# Side-chain replacements in a minibinder against a MazF family toxin

A phenylalanine projecting from a helix marked the site on the target, a MazF family toxin from a Bacillota toxin-antitoxin system. The starting design was a helical minibinder of 65 residues. Nothing was measured in a laboratory: the structures were computed, and each effect was judged from the predicted interface.

Target sequence: MSRKDIRRFEIWLARDCFGKDGYRPVIVLSDDAESRTVTVIPLTSDRESTQLATHIILSGHGLAVPSRALCEQLRTVRRNTLIRCMGYVHEPFERLALAHATAAHLGLLNLPV

Starting binder sequence: MNKEEFEKKLVEYLKEKFGDISEEEARRLAKHISDPTMAKFKNNLTEKEVEKVFKFLDELLEEVS

The two are predicted to dock like this:
Amino acid sequence: MSRKDIRRFEIWLARDCFGKDGYRPVIVLSDDAESRTVTVIPLTSDRESTQLATHIILSGHGLAVPSRALCEQLRTVRRNTLIRCMGYVHEPFERLALAHATAAHLGLLNLPV
Amino acid sequence: MNKEEFEKKLVEYLKEKFGDISEEEARRLAKHISDPTMAKFKNNLTEKEVEKVFKFLDELLEEVS
């Protein structure tokens, strides 16, 4: 009945949106409450050797362990893919890091002057 | 301005904007900002480009605050 209140920089548990079946925490990037879709970044606790400039490390915020936000893997999903809110990225410097990394991935840092 | 000089300016900016940020956190974030920035400007920024980069950071910070 009522729409879920999903806000930018909240961390949500999401189903079936980044590969095979299962659940994964994601960070919300979009800020349009009227949209049926939401754009998100996946979080992983995998300590794989590959590190990209777009990978932002987050700890706390409702996460059981330090996690890596994979900003280059942003994806737009339906709002009902998000199951429940787990937390929020409350440190402004972390939100800046996520925004900058996303802009870098999308080519928005080098617009012609 | 080369990457090392730019990162030093970024650390100063971050400490100014985020009074509670630790030195380690500021250096880590400065690297995350400088790496893609320097890739786009081929490891050299003019003074005008530096000004535009910091103006962009100010605008992002305002947006996410």
């Amino acid at each position: 009945m009522s729409r879920k209140d999903i806000r930018r920089f909240e961390i949500w548990l999401a189903r079936d949106c980044f590969g095979k079946d299962g659940y994964r925490p994601v960070i919300v990037l979009s800020d349009d409450a009227e949209s049926r879709t939401v754009t998100v970044i996946p979080l992983t606790s995998d300590r794989e050797s590959t590190q990209l400039a777009t990978h932002i490390i987050l700890s706390g915020h409702g996460l059981a362990v330090p996690s890596r936000a994979l900003c280059e893997q942003l994806r737009t999903v339906r709002r009902n893919t998000l199951i429940r809110c787990m937390g929020y990225v409350h440190e402004p410097f972390e939100r800046l890091a996520l925004a900058h990394a996303t802009a870098a991935h999308l080519g928005l840092l080098n617009l012609p002057v | 301005m080369n990457k090392e000089e730019f990162e030093k300016k970024l650390v100063e900016y971050l400490k100014e904007k985020f009074g509670d940020i630790s030195e380690e956190e500021a250096r880590r974030l400065a690297k995350h900002i400088s790496d893609p920035t320097m890739a786009k400007f081929k490891n050299n920024l003019t003074e005008k480009e530096v000004e535009k980069v910091f103006k962009f950071l100010d605008e992002l910070l305002e947006e996410v605050s």

In the starting model, binder F18, I21, E25 and L29 surrounded that phenylalanine, target F93. Binder helices 2 and 3 lay against the same target helix and the C-terminal tail beyond it. Each replacement was made in the best binder so far, called the template.

## 1. L29F

Following L29F, the target was predicted to be bound worse than by the starting design, which remained the template. In binder helix 2, the leucine had rested against target F93 and A97, and the phenylalanine also reached E94. However, the binder shifted, bringing its D20 near the like charge of target E91 and parting its P36 from target A104. These costs may have outweighed new contacts with target L111 and P112.

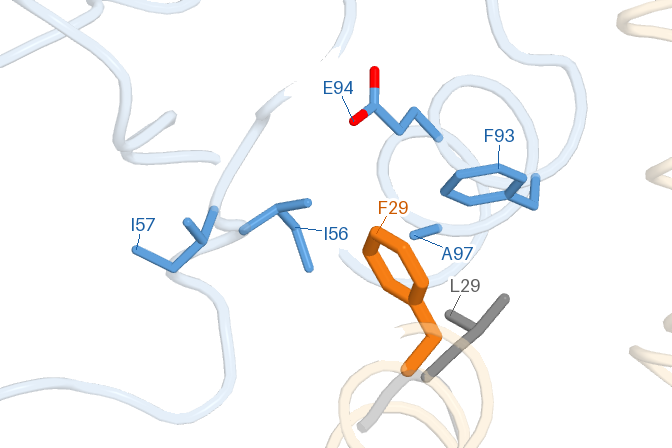
Binder L29F is shown with the old side chain in gray, the new one in orange, and target residues including F93, E94 and A97 in blue. In every panel, a dashed line is a polar contact in that particular model; the discussion ignores those that don't recur across predictions.

## 2. V53Q

When V53Q was tried, modelled binding rose, and the variant became the template. The valine in helix 3 had made no lasting contact with the target, whereas the longer, polar glutamine hydrogen-bonded to the backbone of target L109, plausibly securing the tail. Binder R28 and H32 also gained hydrogen bonds to the backbone of target I57, and R28 formed a salt bridge with target E94, although binder P36 left target A104.

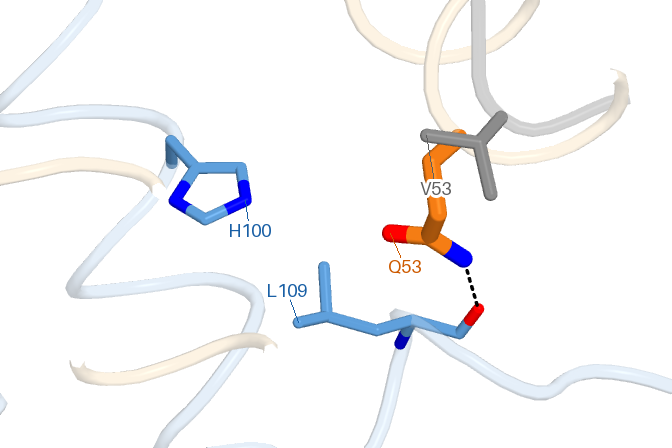
Binder V53Q is shown with target H100 and L109.

## 3. F18L

The F18L variant was predicted to lose affinity and was set aside. From a binder loop, the phenylalanine had covered target P92 and F93, but the smaller leucine reached only F93. Binder R28 also lost its salt bridge, and binder H32 its hold on target I57. An aromatic face probably suited the proline and its neighbouring ring better than a branched side chain did.

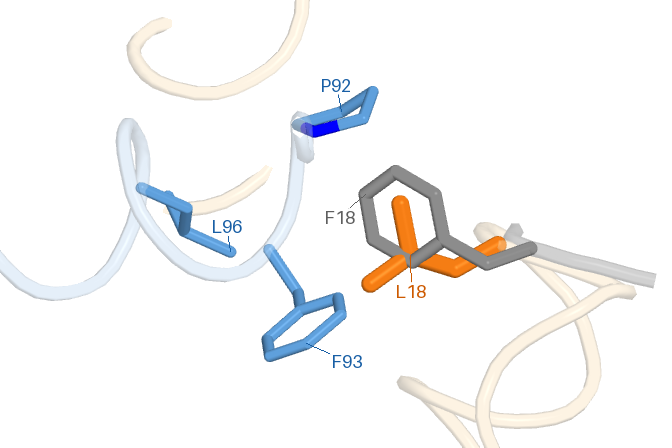
Binder F18L is shown with target P92, F93 and L96.

## 4. I33Q

After I33Q, the target was expected to be bound less well, so the isoleucine stayed. Both side chains lay against target H100 from helix 2, but with glutamine, binder H32 parted from target I57 and binder D35 from target A53. New contacts with target L96 and A104 evidently did not compensate. The polar amide may have fitted this spot poorly and unsettled its neighbours.

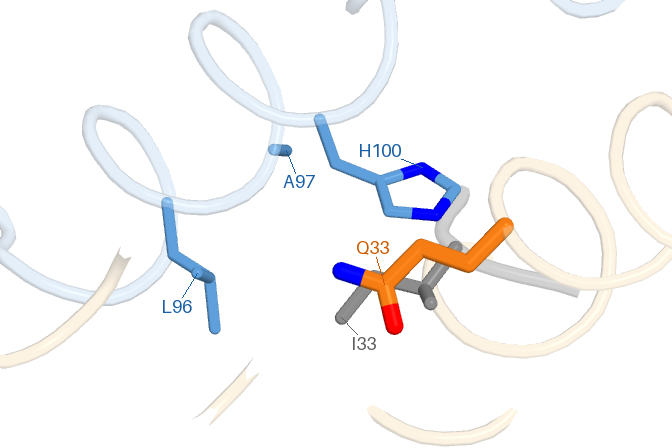
Binder I33Q is shown with target L96, A97 and H100.

## 5. L29F

L29F was tried again, now alongside Q53, and computed binding rose, making V53Q+L29F the template. Here the leucine had touched only target F93, while the phenylalanine spanned F93, E94 and A97. Binder F18 gained contact with target L96, although the R28 salt bridge and the contact of binder F41 with target L109 were lost. Only V53Q distinguished this variant from that of trial 1, so its bond to the tail may have held the binder in place while the larger ring settled.

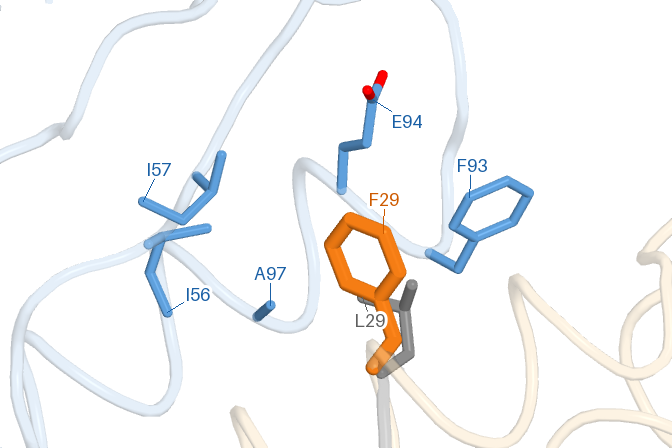
Binder L29F is shown with target I56, I57, F93, E94 and A97.

## 6. D35E

The D35E variant was predicted to keep about the template's affinity and was not carried forward. Aspartate and glutamate at this helix 2 position both leaned on target A53. The extra methylene preserved the charge and found no new partner.

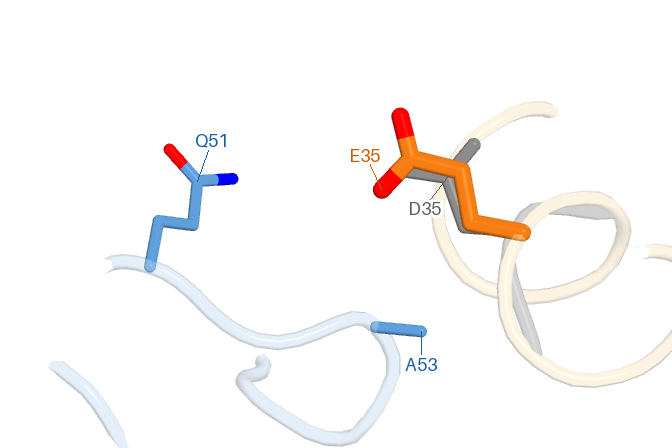
Binder D35E is shown with target Q51 and A53.

## 7. R28L

Following R28L, the target was modelled as being bound about as well as by the template, which was retained. The arginine in helix 2 had hydrogen-bonded to the backbone of target I57, whereas leucine made no persistent contact. That bond apparently contributed little, perhaps because it required a flexible side chain to give up mobility and water.

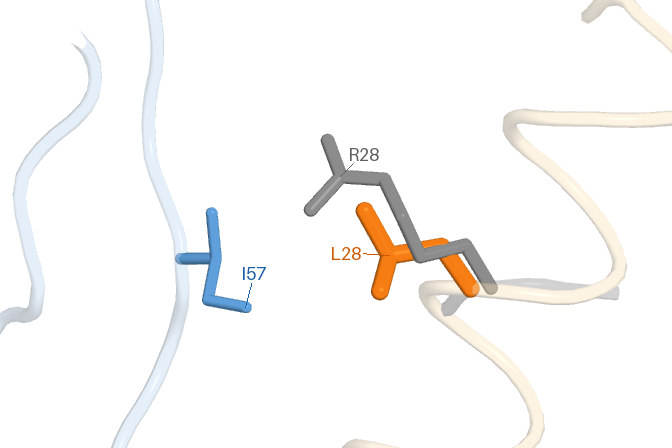
Binder R28L is shown with target I57.

## 8. E25K

With E25K, predicted binding held steady, and the template was unchanged. Glutamate and lysine in helix 2 each lay against target F93. Since reversing the charge made little difference, the contact probably involved the hydrocarbon portion that the two side chains share.

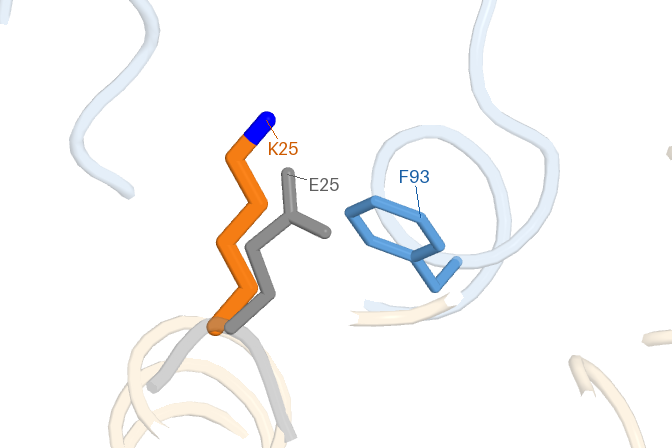
Binder E25K is shown with target F93.

## 9. K52Y

The K52Y variant had about the same computed affinity as the template and was not adopted. The lysine in helix 3 had hydrogen-bonded to target N110 and the backbone of L111, while tyrosine instead lay along target N110, L111 and P112. Elsewhere, binder F41 met target L109, binder E25 left target F93, and binder D20 approached the like-charged target E91. The gains and losses appeared to cancel.

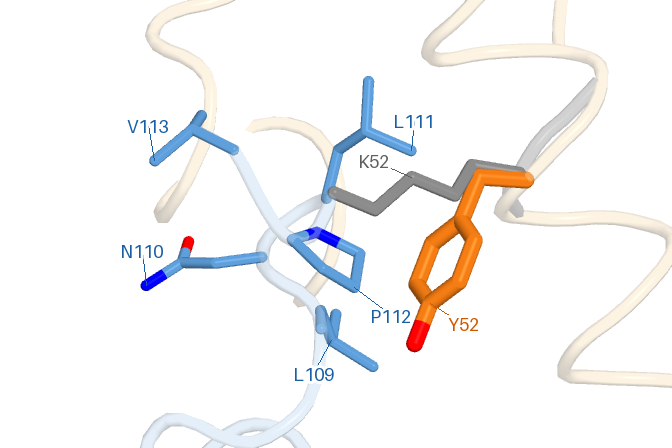
Binder K52Y is shown with target residues L109 through V113.

## 10. F29W

After F29W, the target was predicted to be bound about equally well, and the phenylalanine was kept. Tryptophan preserved the contacts with target F93, E94 and A97 and extended to I56. In exchange, binder F18 lost target L96, and binder H32 lost its hydrogen bond to the backbone of target H55. The larger ring fitted, but these losses may have offset its added reach.

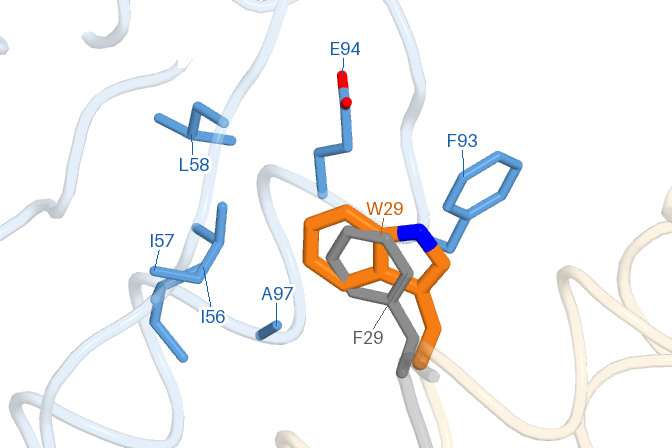
Binder F29W is shown with target residues including I56, F93, E94 and A97.

## 11. E25A

When E25A was tried, modelled binding stayed level, leaving the template as it was. Even alanine maintained the glutamate's contact with target F93, although binder F18 slipped away from target L96. Together with E25K, this suggested that binder position 25 needed neither a particular charge nor a long side chain.

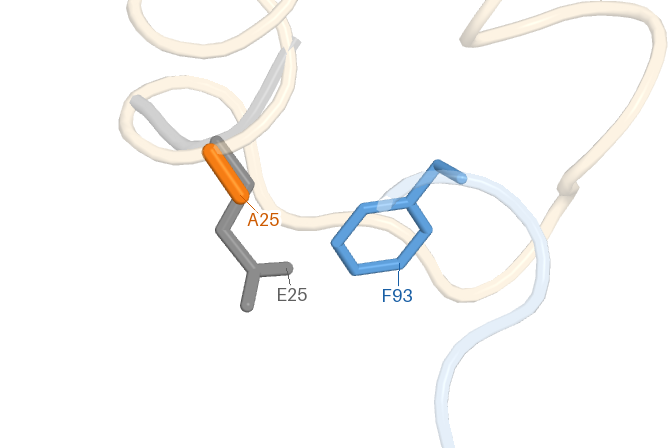
Binder E25A is shown with target F93.

## 12. L57R

The L57R variant was predicted to lose a great deal of affinity and was discarded. The leucine in helix 3 had nestled against target L96 and H100, in the middle of the interface. With arginine, the binder could not be placed reliably, so its new contacts were unknown. A likely explanation was that a long, charged side chain could be neither accommodated nor solvated between the closely packed helices.

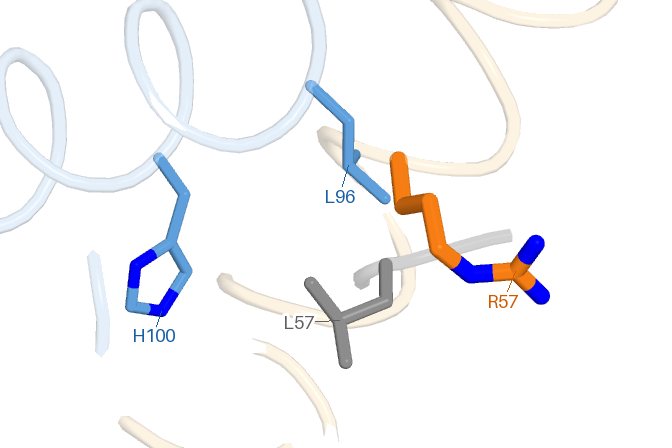
Binder L57R is shown laid onto the earlier design's pose, with target L96 and H100.

## 13. K40I

Following K40I, the target was expected to be bound much as before, and the lysine stayed. From helix 2, it had hydrogen-bonded to the backbone of target A104, whereas isoleucine made nonpolar contact with target A104 and L109. As at binder position 52, packing seemed to substitute about evenly for a polar interaction.

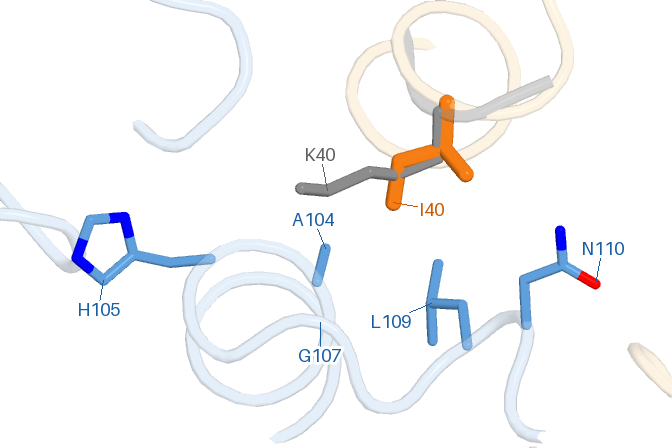
Binder K40I is shown with target residues including A104, L109 and N110.

## 14. E63L

E63L was tried, and computed binding held steady, so the template stood. Near the end of helix 3, the glutamate had lain against target R8 and formed a salt bridge with it, but had also sat close to the negative charge of target D31. Leucine kept only the hydrogen bond from its backbone to target R8. Removing an attraction and a repulsion together may have left little net change.

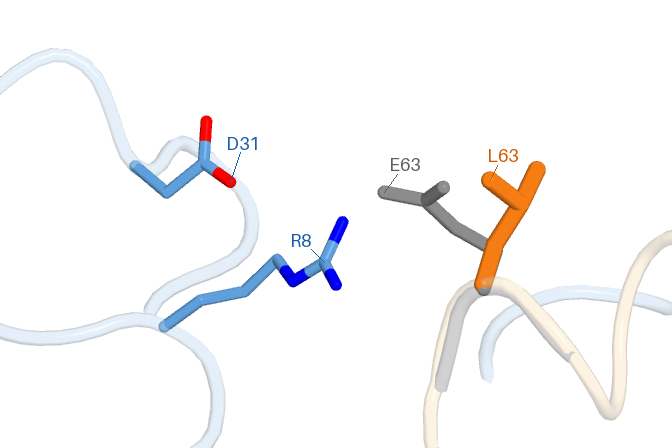
Binder E63L is shown with target R8 and D31.

## 15. L14F

The L14F variant roughly matched the template in predicted affinity and was not taken forward. The leucine in helix 1 had only grazed target L96. Phenylalanine reached both target F93 and L96, and binder I33 gained contact with target A97. The contacts did not explain why this extra packing brought no benefit.

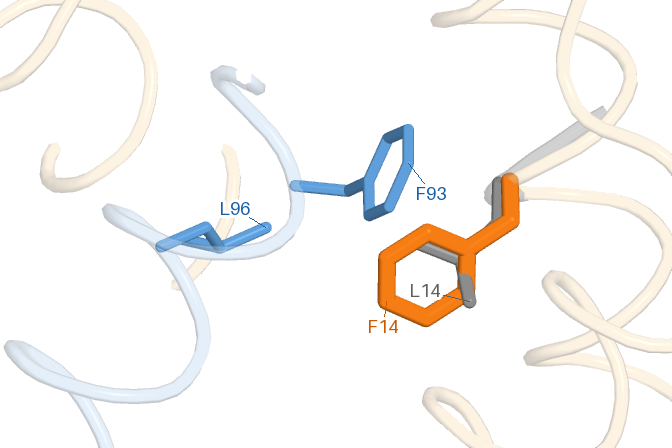
Binder L14F is shown with target F93 and L96.

## 16. F29I

After F29I, the target was predicted to be bound about as well as by the template, which was kept. Isoleucine touched target F93, E94 and A97, as phenylalanine had. Binder R28 regained its salt bridge with target E94 and binder P36 met target A104, while binder F18 lost target L96. An aromatic ring therefore seemed dispensable at binder position 29.

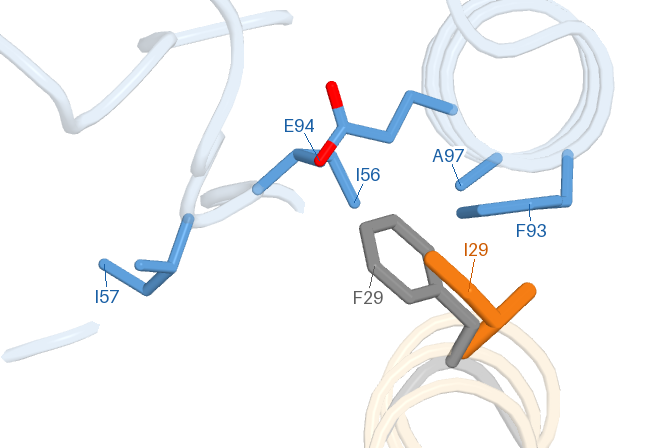
Binder F29I is shown with target residues including F93, E94 and A97.

## The final design and the preferences of the site

The best design was V53Q+L29F. It was predicted to bind far better than the starting design, and its interface was modelled with confidence.

Final binder sequence: MNKEEFEKKLVEYLKEKFGDISEEEARRFAKHISDPTMAKFKNNLTEKEVEKQFKFLDELLEEVS

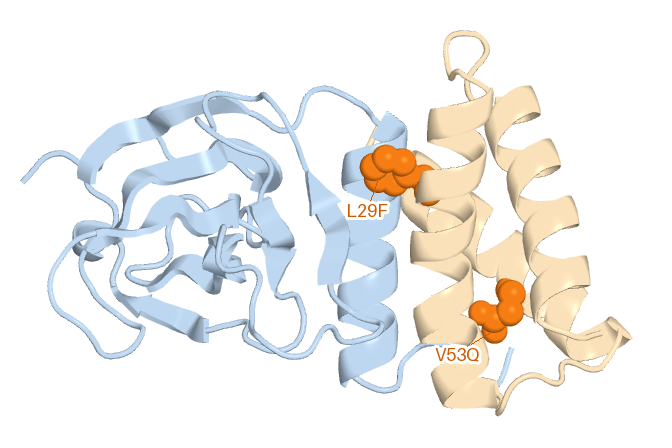
The final complex is shown with the target in pale blue, the binder in pale orange, and the side chains introduced by V53Q+L29F as orange spheres.

The predictions favored a largely hydrophobic face against the target helix from P92 to A104. Binder F18, I21 and F29 gathered around target F93, while binder I33, L57 and L60 covered the stretch around target L96 and H100. Phenylalanine was preferred to leucine at binder position 18, and aliphatic side chains to the polar or charged alternatives at 33 and 57. At position 29, phenylalanine, tryptophan and isoleucine served about equally, each spanning target F93, E94 and A97, although phenylalanine helped only once Q53 was present.

Beside this face, the predictions favored a side chain at binder position 53 able to hydrogen-bond to the backbone of the target's tail, as glutamine did. Binder H32 bonded to the target strand at H55 and I57, and binder F56 and V64 added packing, but like I21 and L60 they were never replaced, so their importance was untested. Binder positions 14, 25, 28, 35, 40, 52 and 63 tolerated the replacements tried without benefiting from them.

The changes to avoid, according to the predictions, were a smaller side chain at binder position 18, a polar one at 33 and, above all, a long, charged one at 57. Added contacts alone did not ensure stronger predicted binding, particularly when they displaced the binder or cost it interactions elsewhere.